Engineer: A glutamate on a loop of the target sits among several side chains of our nanobody. The target is a bacterial VapC family toxin from a type II toxin-antitoxin system.

Its sequence is: MCWLICCANIPAVAWFDALHEDEELAVSGYVVMELIQGCRNKAEQDRVQRELATYGVVWLSSTDCDQALDVFATYRFSHNAGVLDVLIGQTAVALGVPLHTFNQRHYSFIPGVQTIQPYTKSG

The starting nanobody is: DVQLVESGGGVVQPGGSLRLSCVASGYTSSIAVAGWYRQAPGKEREKVAHIYSGGKAGYADSAKGRFTISRDESKNTVYLQMNSLRPEDTAAYYCRAIMTFNPSIYWGQGTLVTVSS

Here is the predicted structure of the unmutated complex.
């Protein structure tokens, strides 16, 4: 099964503990940006980037970005939509796969997104 | 548009080997993640193996120790080396890929593998 991982504002260590070696992962470049943004220092960033280097990273097409813009504009004020959250959610929609995240409420308003909490050893 | 074309299927005796190839062509970026799936008659499609652009690979229990997935990024090609083949490996084998840019899921049309004496 293929799934997308998003751990916005979650420490990189907890995010990596949620990964399962027998499943396919699609890692969004926007998720990588969110993970780096959440790092406390360069050492933490280097660790995150080393772990992610073993995976593949995907980016939205221009058509998918146009759809993300429409979603952002529609929900910006009604749901306090975040820019990266919408881009991450649209990546899951474009792939037609569940979005694995500890922050399901950040994405629940995005049409077509299905969120799943990762397998938790640490919550 | 992106097309995946499998080759290398055929008929082989039990204990034999085959190497499947999957070539991505058309307007493409590099392959972000690719996999091999199979479907035997009357059964559901199941994953056999996957490989990421970074080189990390995973295998279904039925394939571990016998099959090896690999890739040649310069040719946008993914391989499945199948050794110690058994009659239970008889199936249509499908390539699946997600590209780095334009994240749709792509499927090949399949290549048939028959293991029989």
């Amino acid at each position: 099964m293929c799934w997308l991982i998003c751990c916005a504002n979650i420490p990189a260590v907890a995010w990596f503990d949620a990964l399962h070696e027998d499943e396919e992962l699609a890692v969004s470049g926007y998720v990588v940006m969110e993970l780096i943004q959440g790092c406390r220092n360069k050492a933490e960033q280097d660790r995150v980037q080393r772990e992610l280097a073993t995976y593949g990273v995907v980016w939205l097409s221009s058509t998918d970005c146009d759809q993300a813009l429409d979603v952002f504009a529609t929900y910006r004020f009604s749901h306090n939509a975040g820019v990266l959250d919408v881009l991450i959610g649209q990546t899951a929609v474009a792939l037609g796969v569940p979005l694995h995240t500890f922050n399901q409420r950040h994405y629940s308003f995005i049409p077509g997104v299905q969120t799943i909490q990762p397998y938790t050893k640490s919550g | 548009d992106v097309q995946l074309v499998e080759s290398g299927g055929g008929v082989v005796q039990p204990g034999g080997s085959l190497r499947l190839s999957c070539v991505a062509s058309g307007y493409t970026s590099s392959i972000a993640v690719a996999g091999w799936y199979r479907q035997a008659p009357g059964k559901e499609r199941e994953k056999v193996a996957h490989i990421y652009s970074g080189g990390k690979a995973g295998y279904a229990d039925s394939a571990k120790g016998r099959f090896t997935i690999s890739r040649d990024e310069s040719k946008n090609t993914v391989y499945l080396q199948m050794n110690s083949l058994r009659p239970e490996d008889t199936a249509a084998y499908y390539c699946r890929a997600i590209m780095t840019f334009n994240p749709s899921i792509y499927w090949g049309q399949g290549t048939l593998v028959t293991v029989s004496s």

Analyst: That glutamate is target E24, met by binder Y37, K47, H50 and R96. Numbering is sequential along each chain, with no antibody scheme. Every structure and binding effect here is computed, not measured.

Engineer: What does the first step, Y52I/Y59K/I98N, do to binding?

Analyst: Predicted binding becomes far weaker, so the starting design remains the running best. Binder Y52 in CDR2 originally hydrogen-bonds to the backbone of target E23 and L25, binder Y59 grazes target D22, and I98 in CDR3 rests against target C2 and L95. The variant has no reliable placement, and no single substitution can be blamed.

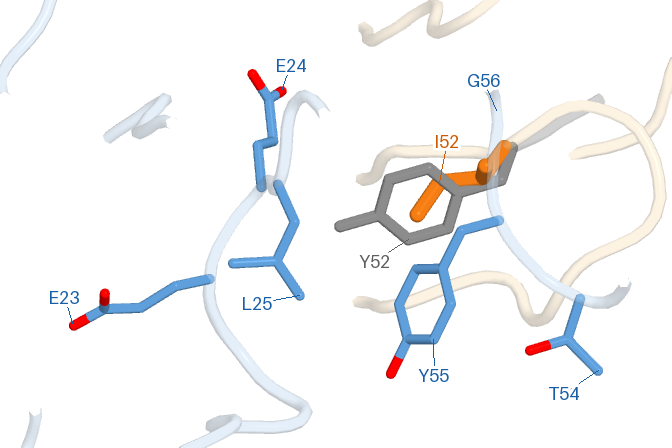
Y52I is laid onto the earlier design's pose near target E23, L25 and Y55, with the old side chain gray, the new one orange and target residues blue. Each close-up shows one of several predicted models, with close polar atoms joined by dashes; the description keeps to bonds found in a majority of the models.

Engineer: Which word fits Y52A, stronger or weaker?

Analyst: Neither; predicted binding is about equal, and the tyrosine stays. Alanine keeps contact with target Y55 but gives up the backbone hydrogen bonds and the packing against target E24 and L25. Those contacts apparently bring little net benefit in this design.

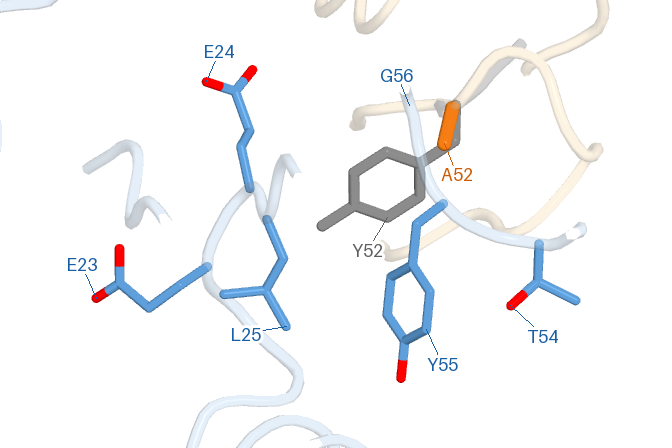
Y52A is shown with target E23, E24, L25 and Y55.

Engineer: Is P103F a stronger or weaker binder than the running best?

Analyst: Weaker, by prediction, so it is dropped. The CDR3 proline lies against target V58, L60 and L95, while the variant finds no dependable pose. Phenylalanine is hydrophobic too, but may be too bulky or fail to hold the loop's shape.

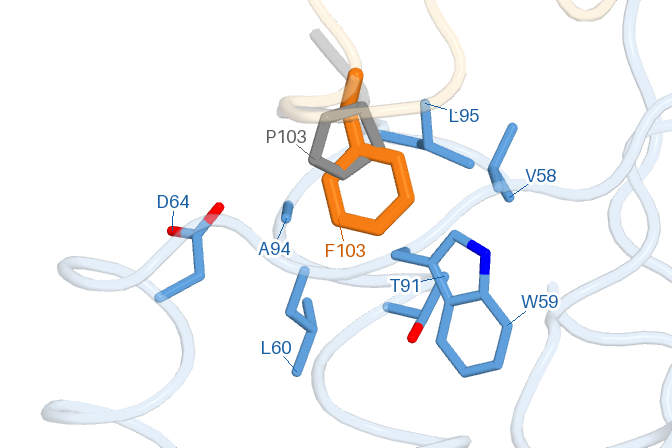
P103F is shown with target V58, L60 and L95.

Engineer: Does V33I improve on the running best?

Analyst: Yes, modelled binding improves, and V33I is carried forward. The CDR1 valine only brushes target L25, whereas isoleucine packs against target A26. Its extra carbon plausibly fills a small gap.

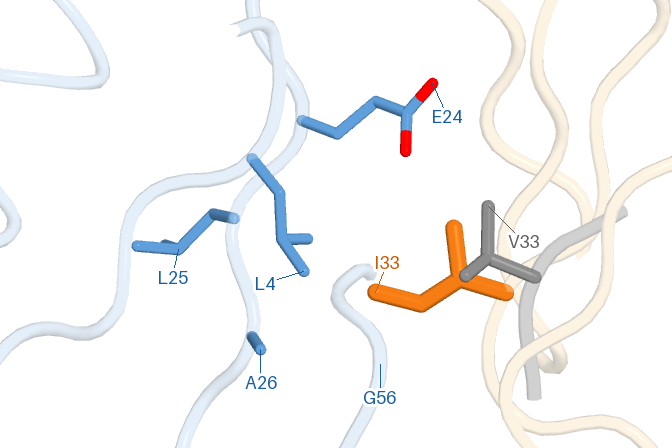
V33I is shown with target E24, L25 and A26.

Engineer: Is Y59G/S104T beneficial, detrimental or neutral?

Analyst: Beneficial in the prediction, and both are kept. In CDR2, Y59 skims target E21 and D22, and glycine skims only E21. In CDR3, S104 skims target A94 and L95, and threonine only L95. Binder I33 gains packing against target E24, but these small shifts neither explain the gain well nor show which substitution matters.

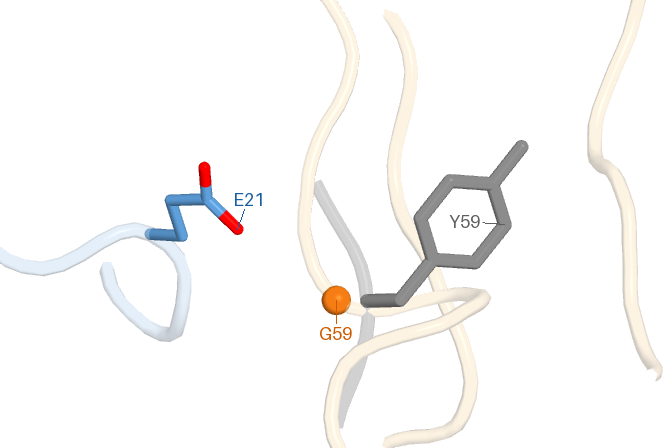
Y59G is shown with target E21.

Engineer: How does R96H affect binding strength?

Analyst: Computed strength increases, making this the running best. The CDR3 arginine forms a salt bridge with target E24; histidine instead hydrogen-bonds to it and packs against it. Binder P103 gains a backbone hydrogen bond with target L95, although binder Y37 loses its bond to target E24 and binder N102 lets go of target W59 and S61. The shorter side chain may let CDR3 settle more favorably.

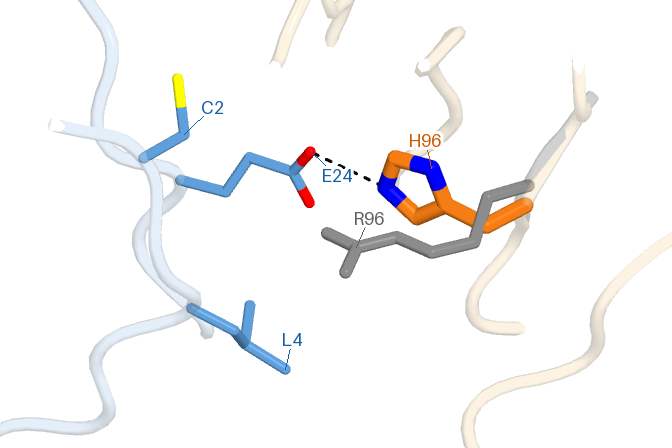
R96H is shown with target C2, L4 and E24.

Engineer: What consequence does H50V have?

Analyst: Binding is predicted to weaken, so H50 stays. This CDR2 histidine lies against target D22 and E24 and hydrogen-bonds to the backbone of target E23. Valine retains only the E24 contact, and a backbone bond between binder G59 and target E21 also goes. This acidic loop seems to prefer a polar partner here.

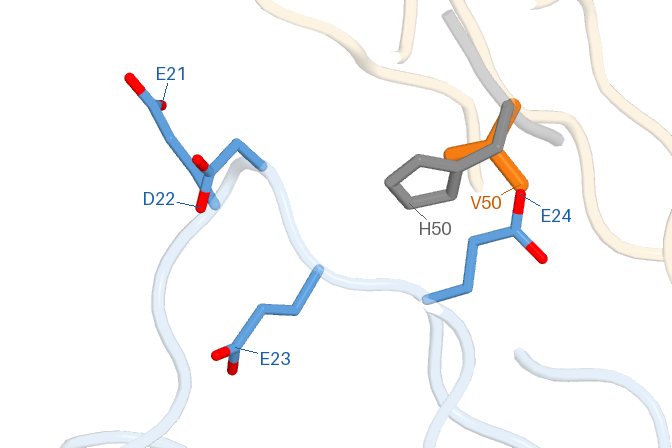
H50V is shown with target E21, D22, E23 and E24.

Engineer: Pick a word for Y52L: stronger or weaker?

Analyst: Weaker, by a large predicted margin, and it is not kept. Tyrosine bonds to the backbone of target L25 and contacts target L25, Y55 and G56; leucine rests on target T54 and Y55. Binder K56 gains a salt bridge to target D17, but binder K47 loses one to target E24, and binder G54 and K56 lose backbone bonds. Since alanine is tolerated in the earlier design, leucine's shape may be displacing CDR2, which would matter more than losing the ring.

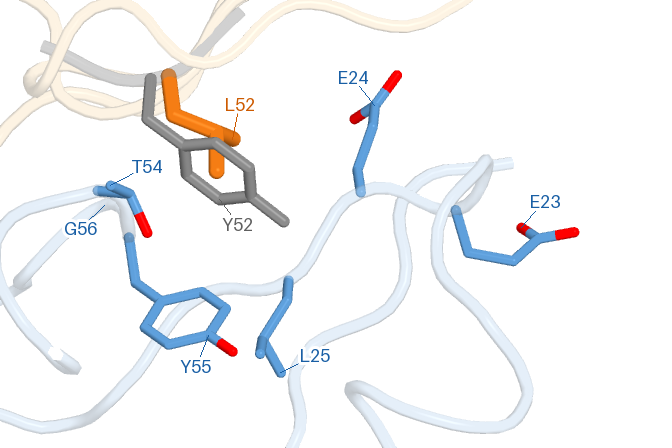
Y52L is shown with target L25, T54, Y55 and G56.

Engineer: Is K56R/F101S/I105L stronger or weaker than the running best?

Analyst: Stronger, as modelled, and all three go forward. In CDR2, arginine keeps lysine's contacts with target T54 and Y55, adds hydrogen bonds to both and reaches target F16, as suits its broad guanidinium group. In CDR3, F101S gives up packing against target W59, while I105L trades glancing contacts for packing against target M1 and W3. Binder Y37 and H96 also meet that tryptophan, and binder I98 meets target V58. The credit cannot be divided among the substitutions.

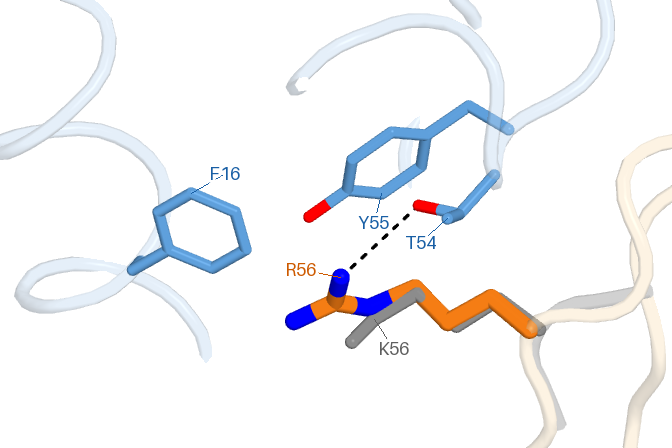
K56R is shown with target F16, T54 and Y55.

Engineer: Does binding improve with G58H?

Analyst: No, predicted binding declines, and the glycine remains. This CDR2 position goes from hardly reaching target E21 to hydrogen-bonding with its backbone and with target D22. However, target E21 loses its backbone bond with binder G59 and its salt bridge with binder K64. The new contacts appear to displace better ones.

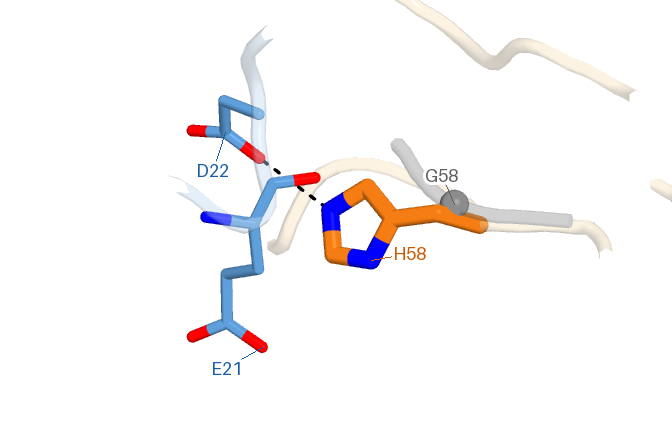
G58H is shown with target E21 and D22.

Engineer: Which label suits P103W: beneficial, detrimental or neutral?

Analyst: Strongly detrimental in the prediction, so proline stays. It fits against target L60, A94 and L95, with a backbone bond to L95. Tryptophan spreads further, reaching target L4, A26 and T91 among others, but lacks that bond, and binder Y37 and H96 come away from target W3. As with phenylalanine, bulk or an altered loop shape probably disturbs the surrounding fit.

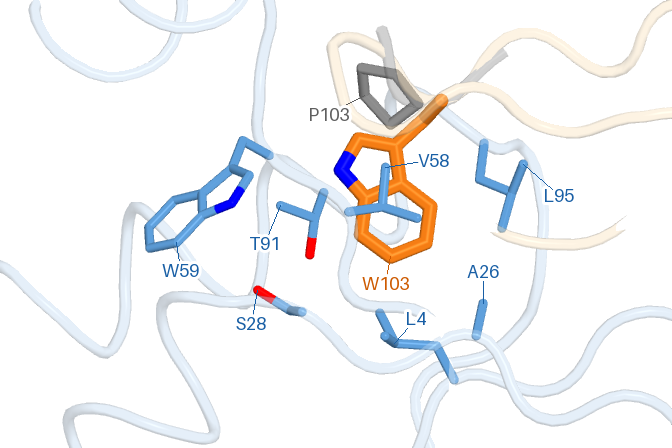
P103W is shown with target L4, A26, V58, T91 and L95.

Engineer: What is the impact of H50L/S101N on binding strength?

Analyst: Computed strength decreases, and neither is adopted. Binder position 101 stays at the fringe of target W59, L60 and S61. Leucine at binder position 50 keeps contact with target E24 but loses target D22 and the bond to target E23, and binder K47 loses its salt bridge. The resemblance to H50V points toward position 50, though this step does not isolate it.

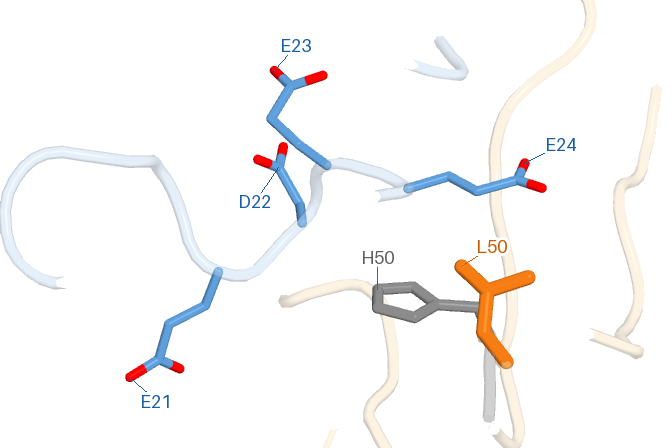
H50L is shown with target D22, E23 and E24.

Engineer: What happens to binding with A32Q/H50K/P103T?

Analyst: It is predicted to become far weaker, leaving the running best unchanged. Beforehand, A32 in CDR1 sits against target G56, binder H50 holds the acidic loop, and binder P103 rests by target L95. The variant cannot be placed with confidence, so its contacts offer no explanation.

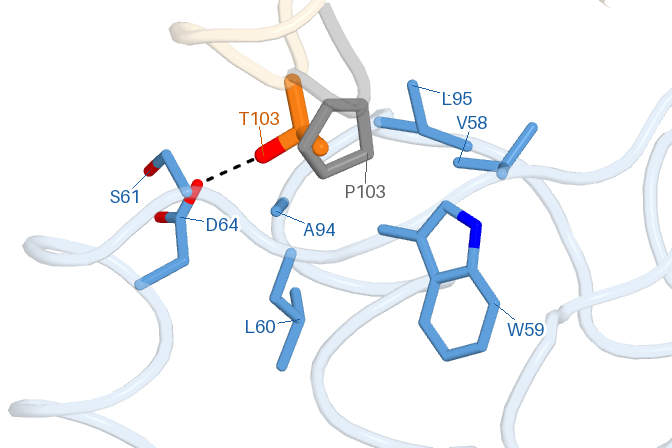
P103T is shown with target V58, L60, A94 and L95.

Engineer: Stronger or weaker for I33F/H96N?

Analyst: Much weaker in the model, so both are discarded. Phenylalanine keeps isoleucine's contact with target E24 but loses target A26. Asparagine makes no lasting contact, where histidine engages target W3 and E24. Binder Y37 also leaves target W3 and bonds to target E24. One side chain may be too large and the other too short, but their effects are not separated.

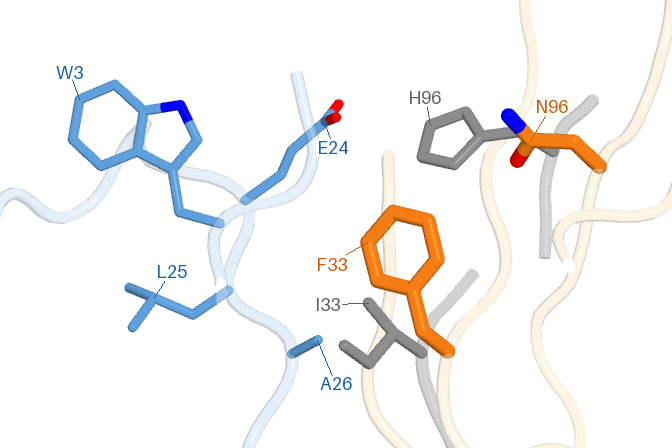
I33F/H96N is shown with target W3, E24 and A26.

Engineer: Against the running best, is A32V/G54Y/G58K stronger or weaker?

Analyst: Far weaker, by prediction, and none is retained. Valine adds target V58 to alanine's contact with target G56, and lysine forms a salt bridge with target D22. Tyrosine in CDR2 reaches target A53 and T54 but forfeits glycine's backbone bond with target Y55. Binder R56 and G59 lose their backbone bonds too, suggesting that the added side chains push CDR2 out of position.

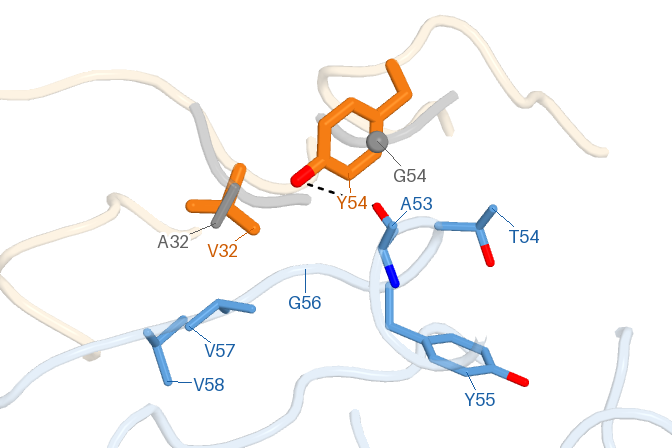
A32V/G54Y is shown with target A53, T54, Y55, G56 and V58.

Engineer: Does G54H alone improve binding?

Analyst: No, predicted binding declines sharply, and G54 stays. Histidine bonds to the backbone of target A53, but the backbone pairings of binder G54 with target Y55 and binder R56 with target T54 disappear. Glycine probably permits a turn or close approach that these larger residues cannot.

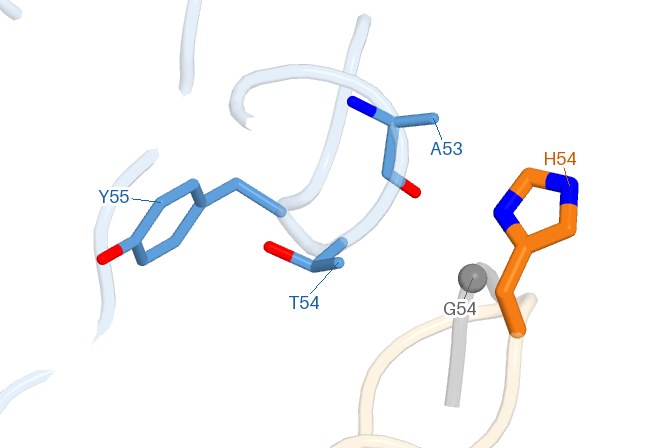
G54H is shown with target A53, T54 and Y55.

Engineer: Which design is best overall?

Analyst: The one carrying V33I/K56R/Y59G/R96H/F101S/S104T/I105L, predicted to bind far better than the start, with a confidently modelled interface.

Its sequence is: DVQLVESGGGVVQPGGSLRLSCVASGYTSSIAIAGWYRQAPGKEREKVAHIYSGGRAGGADSAKGRFTISRDESKNTVYLQMNSLRPEDTAAYYCHAIMTSNPTLYWGQGTLVTVSS

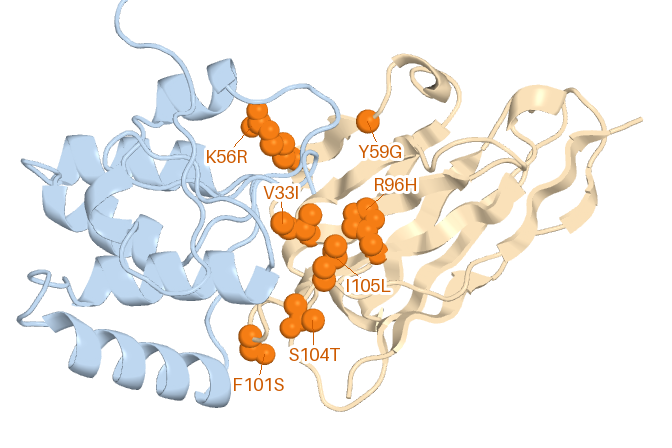
The whole final complex is shown with the target pale blue, the binder pale orange and the side chains that differ from the start as orange spheres.

Engineer: What does this target want from a binder?

Analyst: The predictions favor polar and basic partners for the target's acidic loop from E21 to E24: histidines at binder positions 50 and 96, and lysines at 47 and 64. Beside target T54 and Y55, they favor close backbone pairing through binder G54 and R56, with Y52 alongside. For the target's hydrophobic surface, they favor moderately sized side chains: binder I33 against target A26, binder I98 against target L4 and V58, and binder P103 against target L60 and L95. Binder Y37, L105 and W107 gather around target W3, and binder T100 pairs its backbone with target W59.

They disfavor aliphatic replacements at binder position 50, leucine at 52, large side chains at 54 and 58, and aromatic rings at 103. Added contacts tend not to pay here when they cost the backbone hydrogen bonds already in place.